# Substitutions in a minibinder against a Nannocystis pusilla DksA C4-type domain-containing protein

A phenylalanine in a proline-rich loop was the only aromatic residue at the modelled site on the target, the DksA C4-type domain-containing protein of Nannocystis pusilla. Most of the remaining site was helical and rich in aliphatic side chains. All structures and binding outcomes described here were computational estimates, and none was measured.

Target sequence: MRKLSFWTLDEGQQIRAINEAADELDRLQSHNSFMQQQVDALRRQVDSQRSEIGQLKAAMQAVCDLLVDLDLVEEEALGYRIDAAIAEAAAEAASAASPAAASPSPFGPPAPAPSLVANEAICSRCRREVPARDITFTDRGPVCESCLPAQAFESGE

The starting binder had 64 residues, arranged as two helices joined by a loop: SRRNTMEATLRTIKEHLAIAKRYLREAEALLPAQGSEENVRTLRIRIKILKVFIEIVEKAIANS

Folding the sequences together gives this model.
Amino acid sequence: MRKLSFWTLDEGQQIRAINEAADELDRLQSHNSFMQQQVDALRRQVDSQRSEIGQLKAAMQAVCDLLVDLDLVEEEALGYRIDAAIAEAAAEAASAASPAAASPSPFGPPAPAPSLVANEAICSRCRREVPARDITFTDRGPVCESCLPAQAFESGE
Amino acid sequence: SRRNTMEATLRTIKEHLAIAKRYLREAEALLPAQGSEENVRTLRIRIKILKVFIEIVEKAIANS
Repeated sequence: MRKLSFWTLDEGQQIRAINEAADELDRLQSHNSFMQQQVDALRRQVDSQRSEIGQLKAAMQAVCDLLVDLDLVEEEALGYRIDAAIAEAAAEAASAASPAAASPSPFGPPAPAPSLVANEAICSRCRREVPARDITFTDRGPVCESCLPAQAFESGE
Repeated sequence: SRRNTMEATLRTIKEHLAIAKRYLREAEALLPAQGSEENVRTLRIRIKILKVFIEIVEKAIANS
């Protein structure tokens, strides 16, 4: 109930309490801006990965088409082997995972990183998922402590 | 000439095979660092499919 006692304080105490509240709001605003930068960096990383996966899928399709055109493989046999590999990989993933898992497309967009809001972030250098408190945002993106070059940045956490 | 077209096409296939091998190495390098069970599952499936694809392509080239 400290706010109920504000009007019993002298003017110096009231000004100090207001300044402390303003400082805390500034810290919260800085934290929110920092978190928004994390979200933006992770969105760019996801978009880049989607583009790279799309290029890989196109290259694999082109190779499969060329092998069939050259009569080096039969189209039906190639399709059967690829479908069997996908089914085997999906079955292995299902036996190790929760049944509520996302679509089993190995070349679809990656699931959104669940740590964007849940205290974990992905290092842009080593691509490791680390606790968000261990991430330092640089002008080159979020990096973990092991990737940060010997720079002591003490955030108090 | 048909022979020149075959050799050019095989060269293109080998170039794409090298790209697939690079993606395989990158996926394998990322796997130990993943903390998300969903990301681990996705990478393992991708690795498996890349390995099968590379094996099929290499066998086809060797038999050509």

Each candidate was made from the best design so far, called the parent, and compared with it.

(1) Q34K+N39D changed a binder loop residue with no stable target contact and a helix 2 residue that grazed target A111. The candidate matched the parent in silico and was not kept. Neither new side chain engaged the target steadily, suggesting that these positions contributed little to the starting interface.

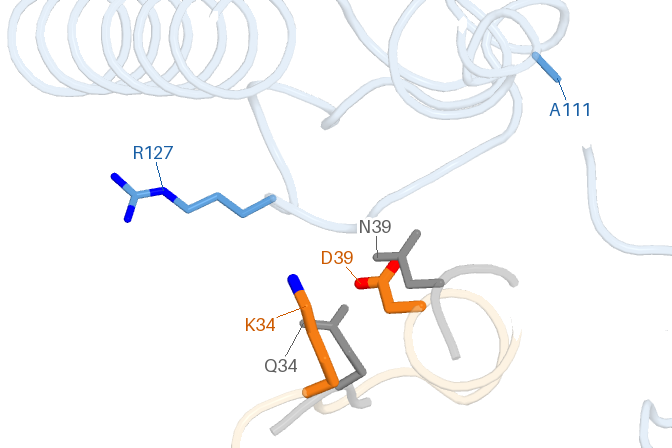
Q34K+N39D with target A111 and R127, showing old side chains in gray, new ones in orange and target residues in blue. These views use one predicted model apiece and draw its polar contacts as dashes; a bond that most other predictions lack is treated as absent in the text.

(2) M6V+V52A shortened two binder side chains: M6 in helix 1, which lay against target L70, and V52 in helix 2, which met target A85. In silico, performance was essentially unchanged, and the parent stayed. V6 still reached target L70, whereas A52 only brushed A85, and contacts elsewhere with target I53 and L78 lapsed. Close packing at position 52 appeared dispensable.

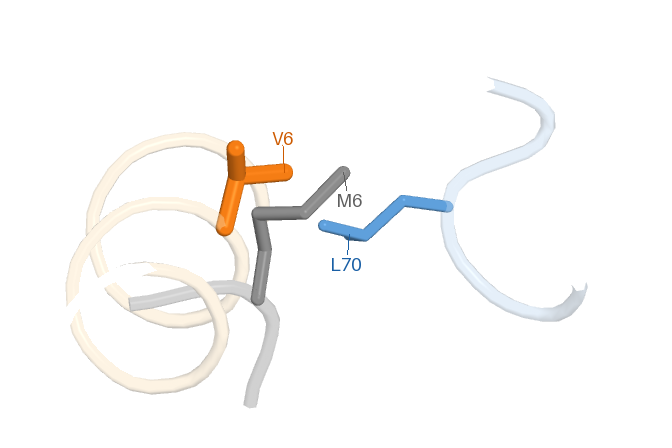
M6V beside target L70.

(3) M6R+Y23D placed charges in helix 1, where M6 had touched target L70 and Y23 had rested on target L56 while hydrogen-bonding to the backbone of target E52. The candidate was level with the parent in silico and was not adopted. R6 kept the L70 contact, plausibly through its aliphatic stem, while D23 scarcely reached L56. The pose shifted, giving up some packing against target I53, V63 and C64, but a new salt bridge between binder E55 and target R81 may have compensated.

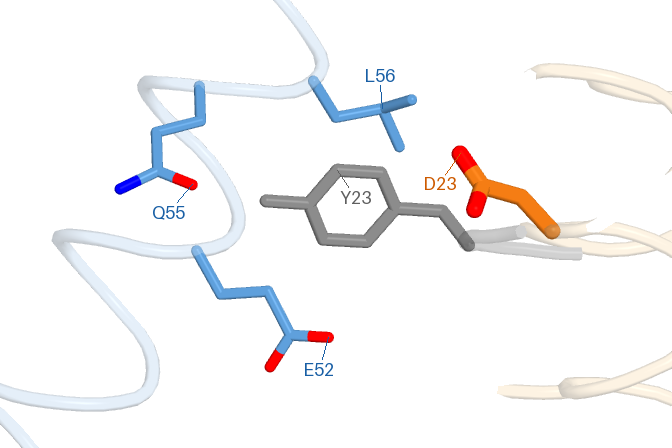
Y23D with target E52, Q55 and L56.

(4) R41D+S64N replaced a helix 2 arginine lying along target A93 and A97, and the terminal serine next to target L72. This pair underperformed the parent in silico. N64 preserved its contact, but D41 only skimmed the alanines, and binder I56 left target L78, although binder K48 gained target E92. A short aspartate probably covered the alanines less well than arginine's long chain, but neither substitution was tested alone.

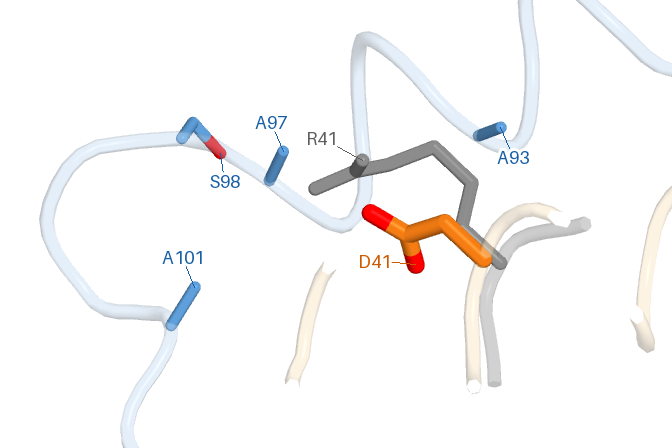
R41D with target A93, A97, S98 and A101.

(5) In M6L+I13Q, the substitutions fell on binder M6, beside target L70, and I13, which nestled against target L66 and L67 from helix 1. The candidate underperformed by a wide margin in silico and could not be placed reliably on the target. Because position 6 had accepted valine and arginine, the likelier cause was the polar amide of Q13 facing a leucine surface.

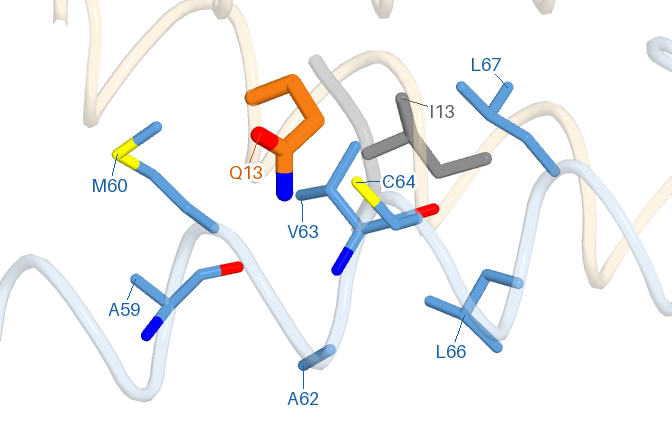
I13Q overlaid on the parent's pose, near target V63, L66 and L67.

(6) I13T+R41Q altered the same isoleucine at target L66 and L67, together with the arginine along target A93 and A97. It greatly underperformed the parent in silico, and no dependable binding geometry emerged. Threonine retains isoleucine's branching but is smaller and carries a hydroxyl, which may have suited the leucines poorly. Loss of binder R41 could also have contributed.

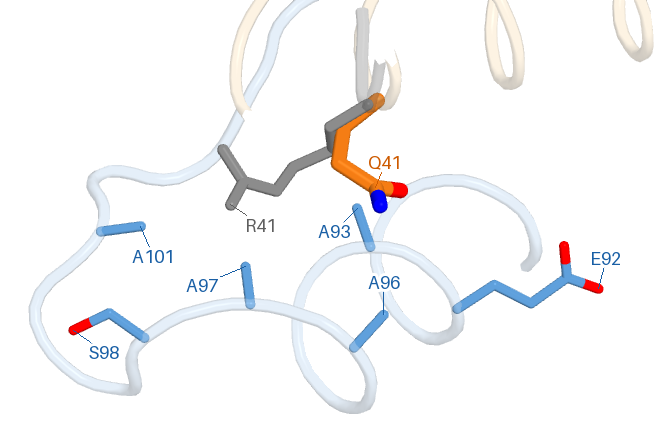
R41Q with target E92, A93, A96 and A97.

(7) K48L+V57A modified helix 2, where K48 had contacted target A89 and formed a salt bridge with target E88, and V57 had met target V63. The candidate underperformed severely in silico, leaving its position on the target uncertain. Alanine may have left a gap over V63, or leucine may have been ill suited to the acidic surroundings of E88. The paired substitutions could not separate these explanations.

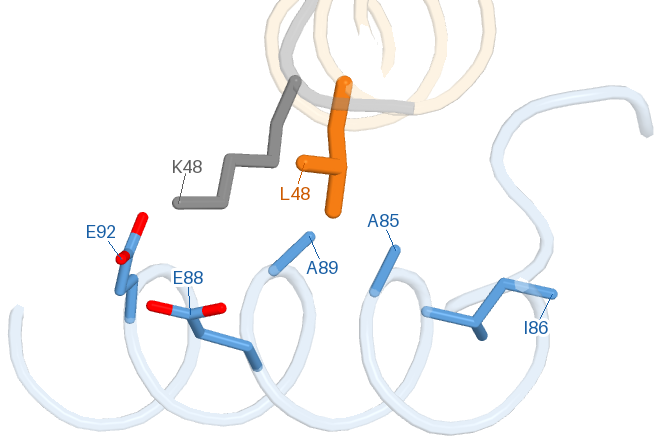
K48L overlaid on the parent's pose, near target A85, E88, A89 and E92.

(8) L10I+I13Y exchanged a binder leucine that grazed target L70 and L72 for its isomer, and put an aromatic ring where I13 had met target L66 and L67. In silico it underperformed heavily, with no trustworthy pose. Tyrosine may have been too bulky for this space. Together with the glutamine and threonine variants, this suggested a need for a medium-sized aliphatic residue at position 13, although each carried a second substitution.

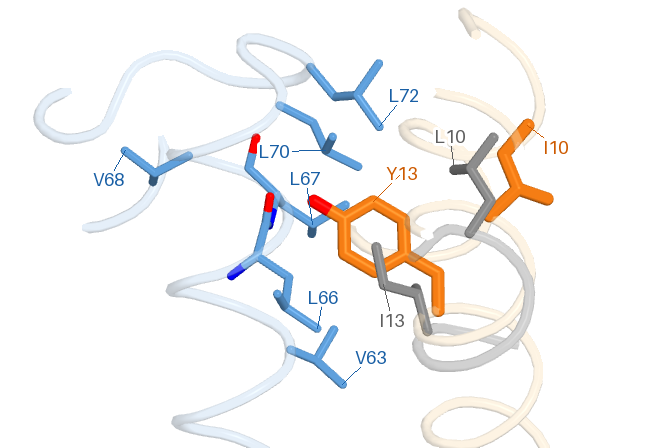
L10I+I13Y overlaid on the parent's pose, near target L66, L67, L70 and L72.

(9) G35D+F53P replaced a loop glycine in marginal contact with target E129 and a helix 2 phenylalanine seated on target M60, V63 and C64. The parent far outperformed this candidate in silico, and the new complex could not be modelled with confidence. Proline removed a broad hydrophobic ring and probably disturbed the helix, since it cannot donate a backbone hydrogen bond. Losing the flexible glycine might also have strained the loop.

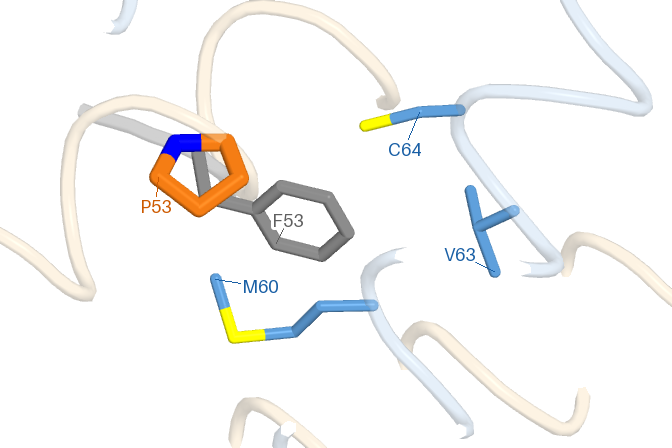
F53P overlaid on the parent's pose, with target M60, V63 and C64.

(10) Q34M+T42V made two binder positions more hydrophobic: Q34, which had no steady partner, and T42 in helix 2, which lightly touched target P106. The candidate performed comparably to the parent in silico and was set aside. Neither new residue held a target contact, so the added nonpolar surface apparently had nothing to cover.

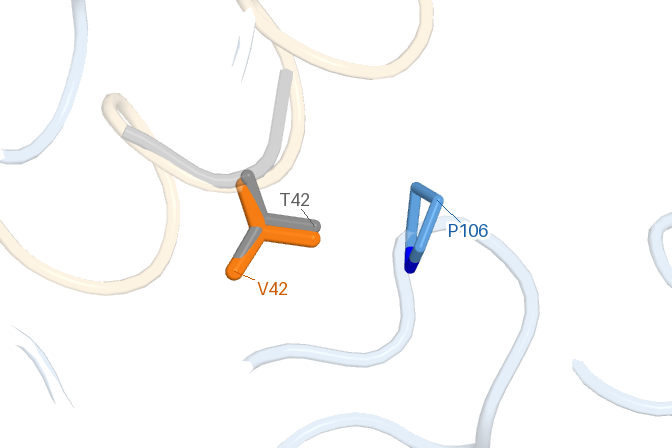
T42V beside target P106.

(11) A33L+R46I changed an alanine at the end of helix 1, which lacked a stable target contact, and a helix 2 arginine that leaned on target I53. The result was substantial underperformance in silico, without a reliable placement. Branched isoleucine may have lacked the reach and polar tip that arginine offered near the target loop, although an effect of L33 on the binder's fold remained possible.

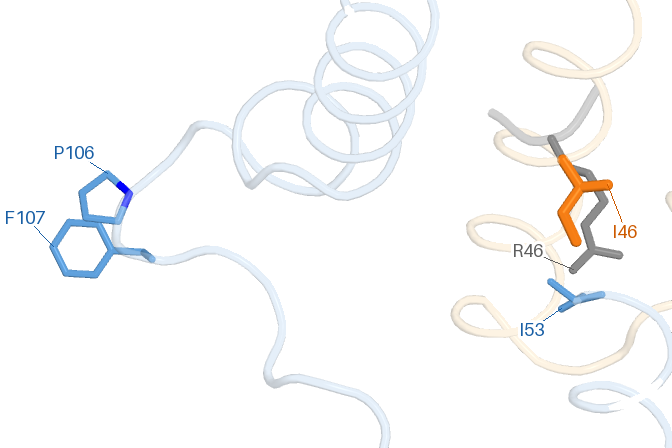
R46I with target I53, P106 and F107.

(12) A33V+A60I enlarged the same helix 1 alanine and another, late in helix 2, that sat against target L67. The candidate underperformed in silico, and its pose was uncertain. Isoleucine may have crowded a spot suited to a methyl group. However, both candidates that enlarged binder A33 had lost ground, so that position could not be cleared.

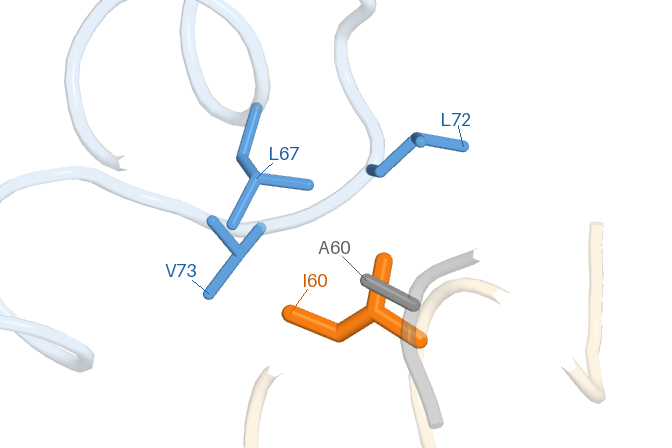
A60I with target L67, L72 and V73.

(13) K48N+I49V shortened neighbours in helix 2, the lysine paired with target E88 and the isoleucine lodged among target I86, P106 and F107. It neither outperformed nor underperformed the parent in silico and was not retained. N48 kept target A89 and hydrogen-bonded to the backbone of A85, while V49 contacted target A85, I86 and F107. The salt bridge thus appeared replaceable, making its loss alone an unlikely explanation for candidate 7.

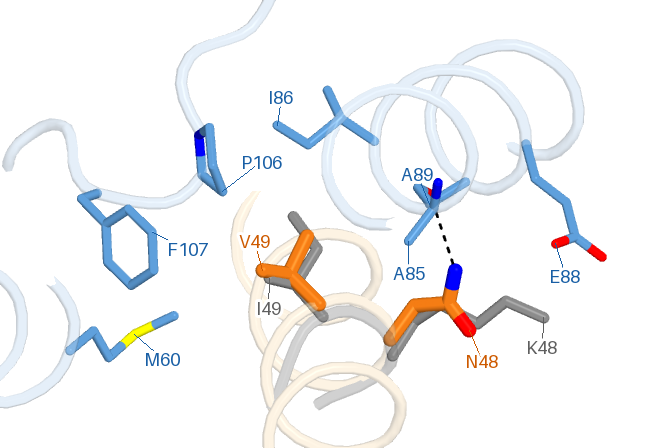
K48N+I49V with target A85, I86, E88, A89, P106 and F107.

(14) Q34Y+L50F introduced aromatic rings at the unengaged loop position and at binder L50, which adjoined target L56 from helix 2. In silico, the candidate underperformed the parent. Y34 found no steady partner, and F50 touched target M60 as well as L56. These contacts did not explain the decline, though the larger ring may have fitted awkwardly.

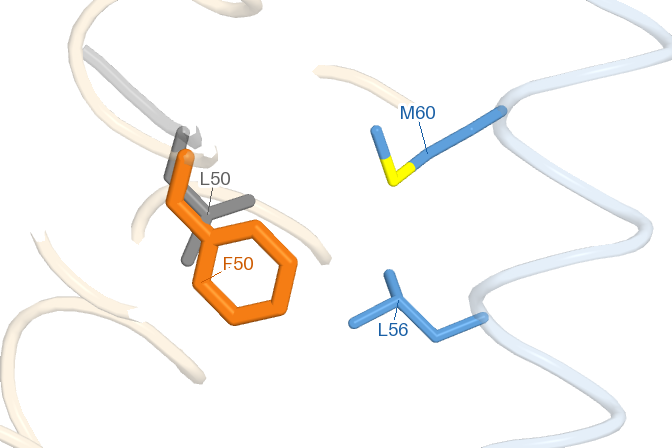
L50F with target L56 and M60.

(15) Q34E+I45A added an acid at the same loop position and trimmed a helix 2 isoleucine that had contacted target A89, A93 and P106. The candidate outperformed the parent in silico, and both substitutions were carried forward. E34 made no stable contact, and A45 retained only target P106. The smaller, helix-favoring alanine may have let helix 2 settle better beside the target loop, but a charge effect from E34 was not excluded.

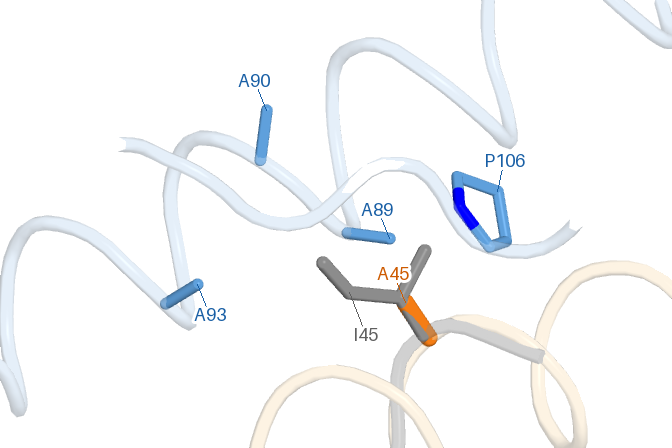
I45A with target A89, A90, A93 and P106.

(16) H16L+Y23H altered helix 1 of the new parent, where H16 faced target A59 and V63, and Y23 lay against target E52 and L56 with a hydrogen bond to the E52 backbone. This combination outperformed the parent in silico and replaced it. Both new residues kept their packing partners, although the hydrogen bond disappeared. Binder L10, I13 and I19 also picked up contacts with target L70, L67 and L56, respectively. Leucine plausibly matched the nonpolar patch better than histidine, but its contribution was not isolated from that of H23.

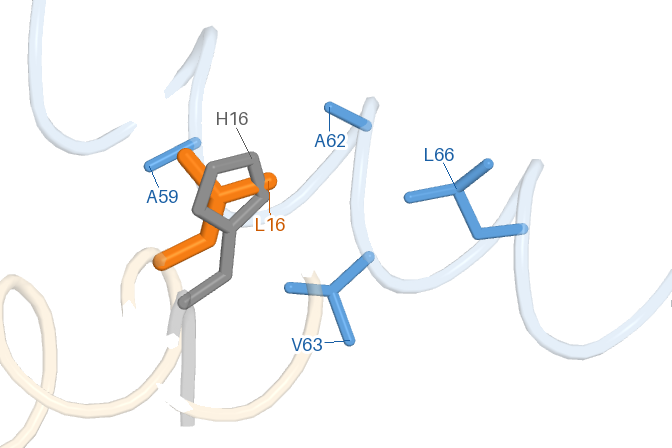
H16L with target A59, A62, V63 and L66.

(17) I49G+S64A removed the binder side chain nestled among target A85, I86, P106 and F107, and the hydroxyl of the serine beside target L72. The candidate underperformed sharply in silico and was discarded. A64 still met L72, but G49 made only glancing contact with I86, and binder I19, N39 and T42 lost interactions with target L56, A111 and P106, respectively. Since valine had been tolerated at position 49, glycine probably left a cavity and may also have loosened the helix.

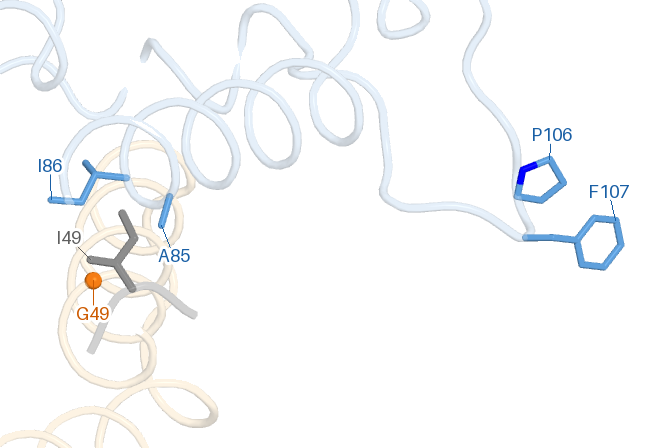
I49G with target A85, I86, P106 and F107.

The best design was candidate 16, which carried H16L+Y23H+Q34E+I45A. It far outperformed the starting binder in silico, and its interface was predicted with confidence.

Final sequence: SRRNTMEATLRTIKELLAIAKRHLREAEALLPAEGSEENVRTLRARIKILKVFIEIVEKAIANS

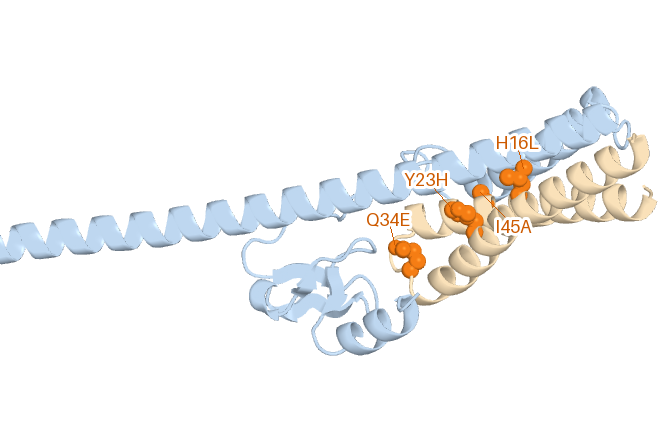
The final complex, with the target in pale blue, the binder in pale orange and the side chains of H16L+Y23H+Q34E+I45A as orange spheres.

Overall, the predictions favored a hydrophobic binder face with closely matched side-chain sizes, although the paired substitutions left each assignment an inference. On helix 1, they favored aliphatic I13 and L16 against target A59, V63, L66 and L67. On helix 2, they favored isoleucine or valine at position 49 between target I86 and F107, leucine at 50, the F53 ring over target M60, V63 and C64, valine at 57, and small alanines at 45 and 60.

Around this core, the preferred design kept long arginines, with binder R41 along target A93 and A97, and binder R46 hydrogen-bonded to the backbone of target P106 and G108. Binder R22 formed a salt bridge with target E52, and binder K48 with target E88 and E92, though asparagine was also tolerated at 48. Binder positions 6, 23 and 34 accepted varied chemistry. The predictions argued against polar or bulky residues at 13, glycine at 49 and proline at 53, and more tentatively against shortening 41, 46 or 57, placing leucine at 48, or enlarging 33, 50 or 60.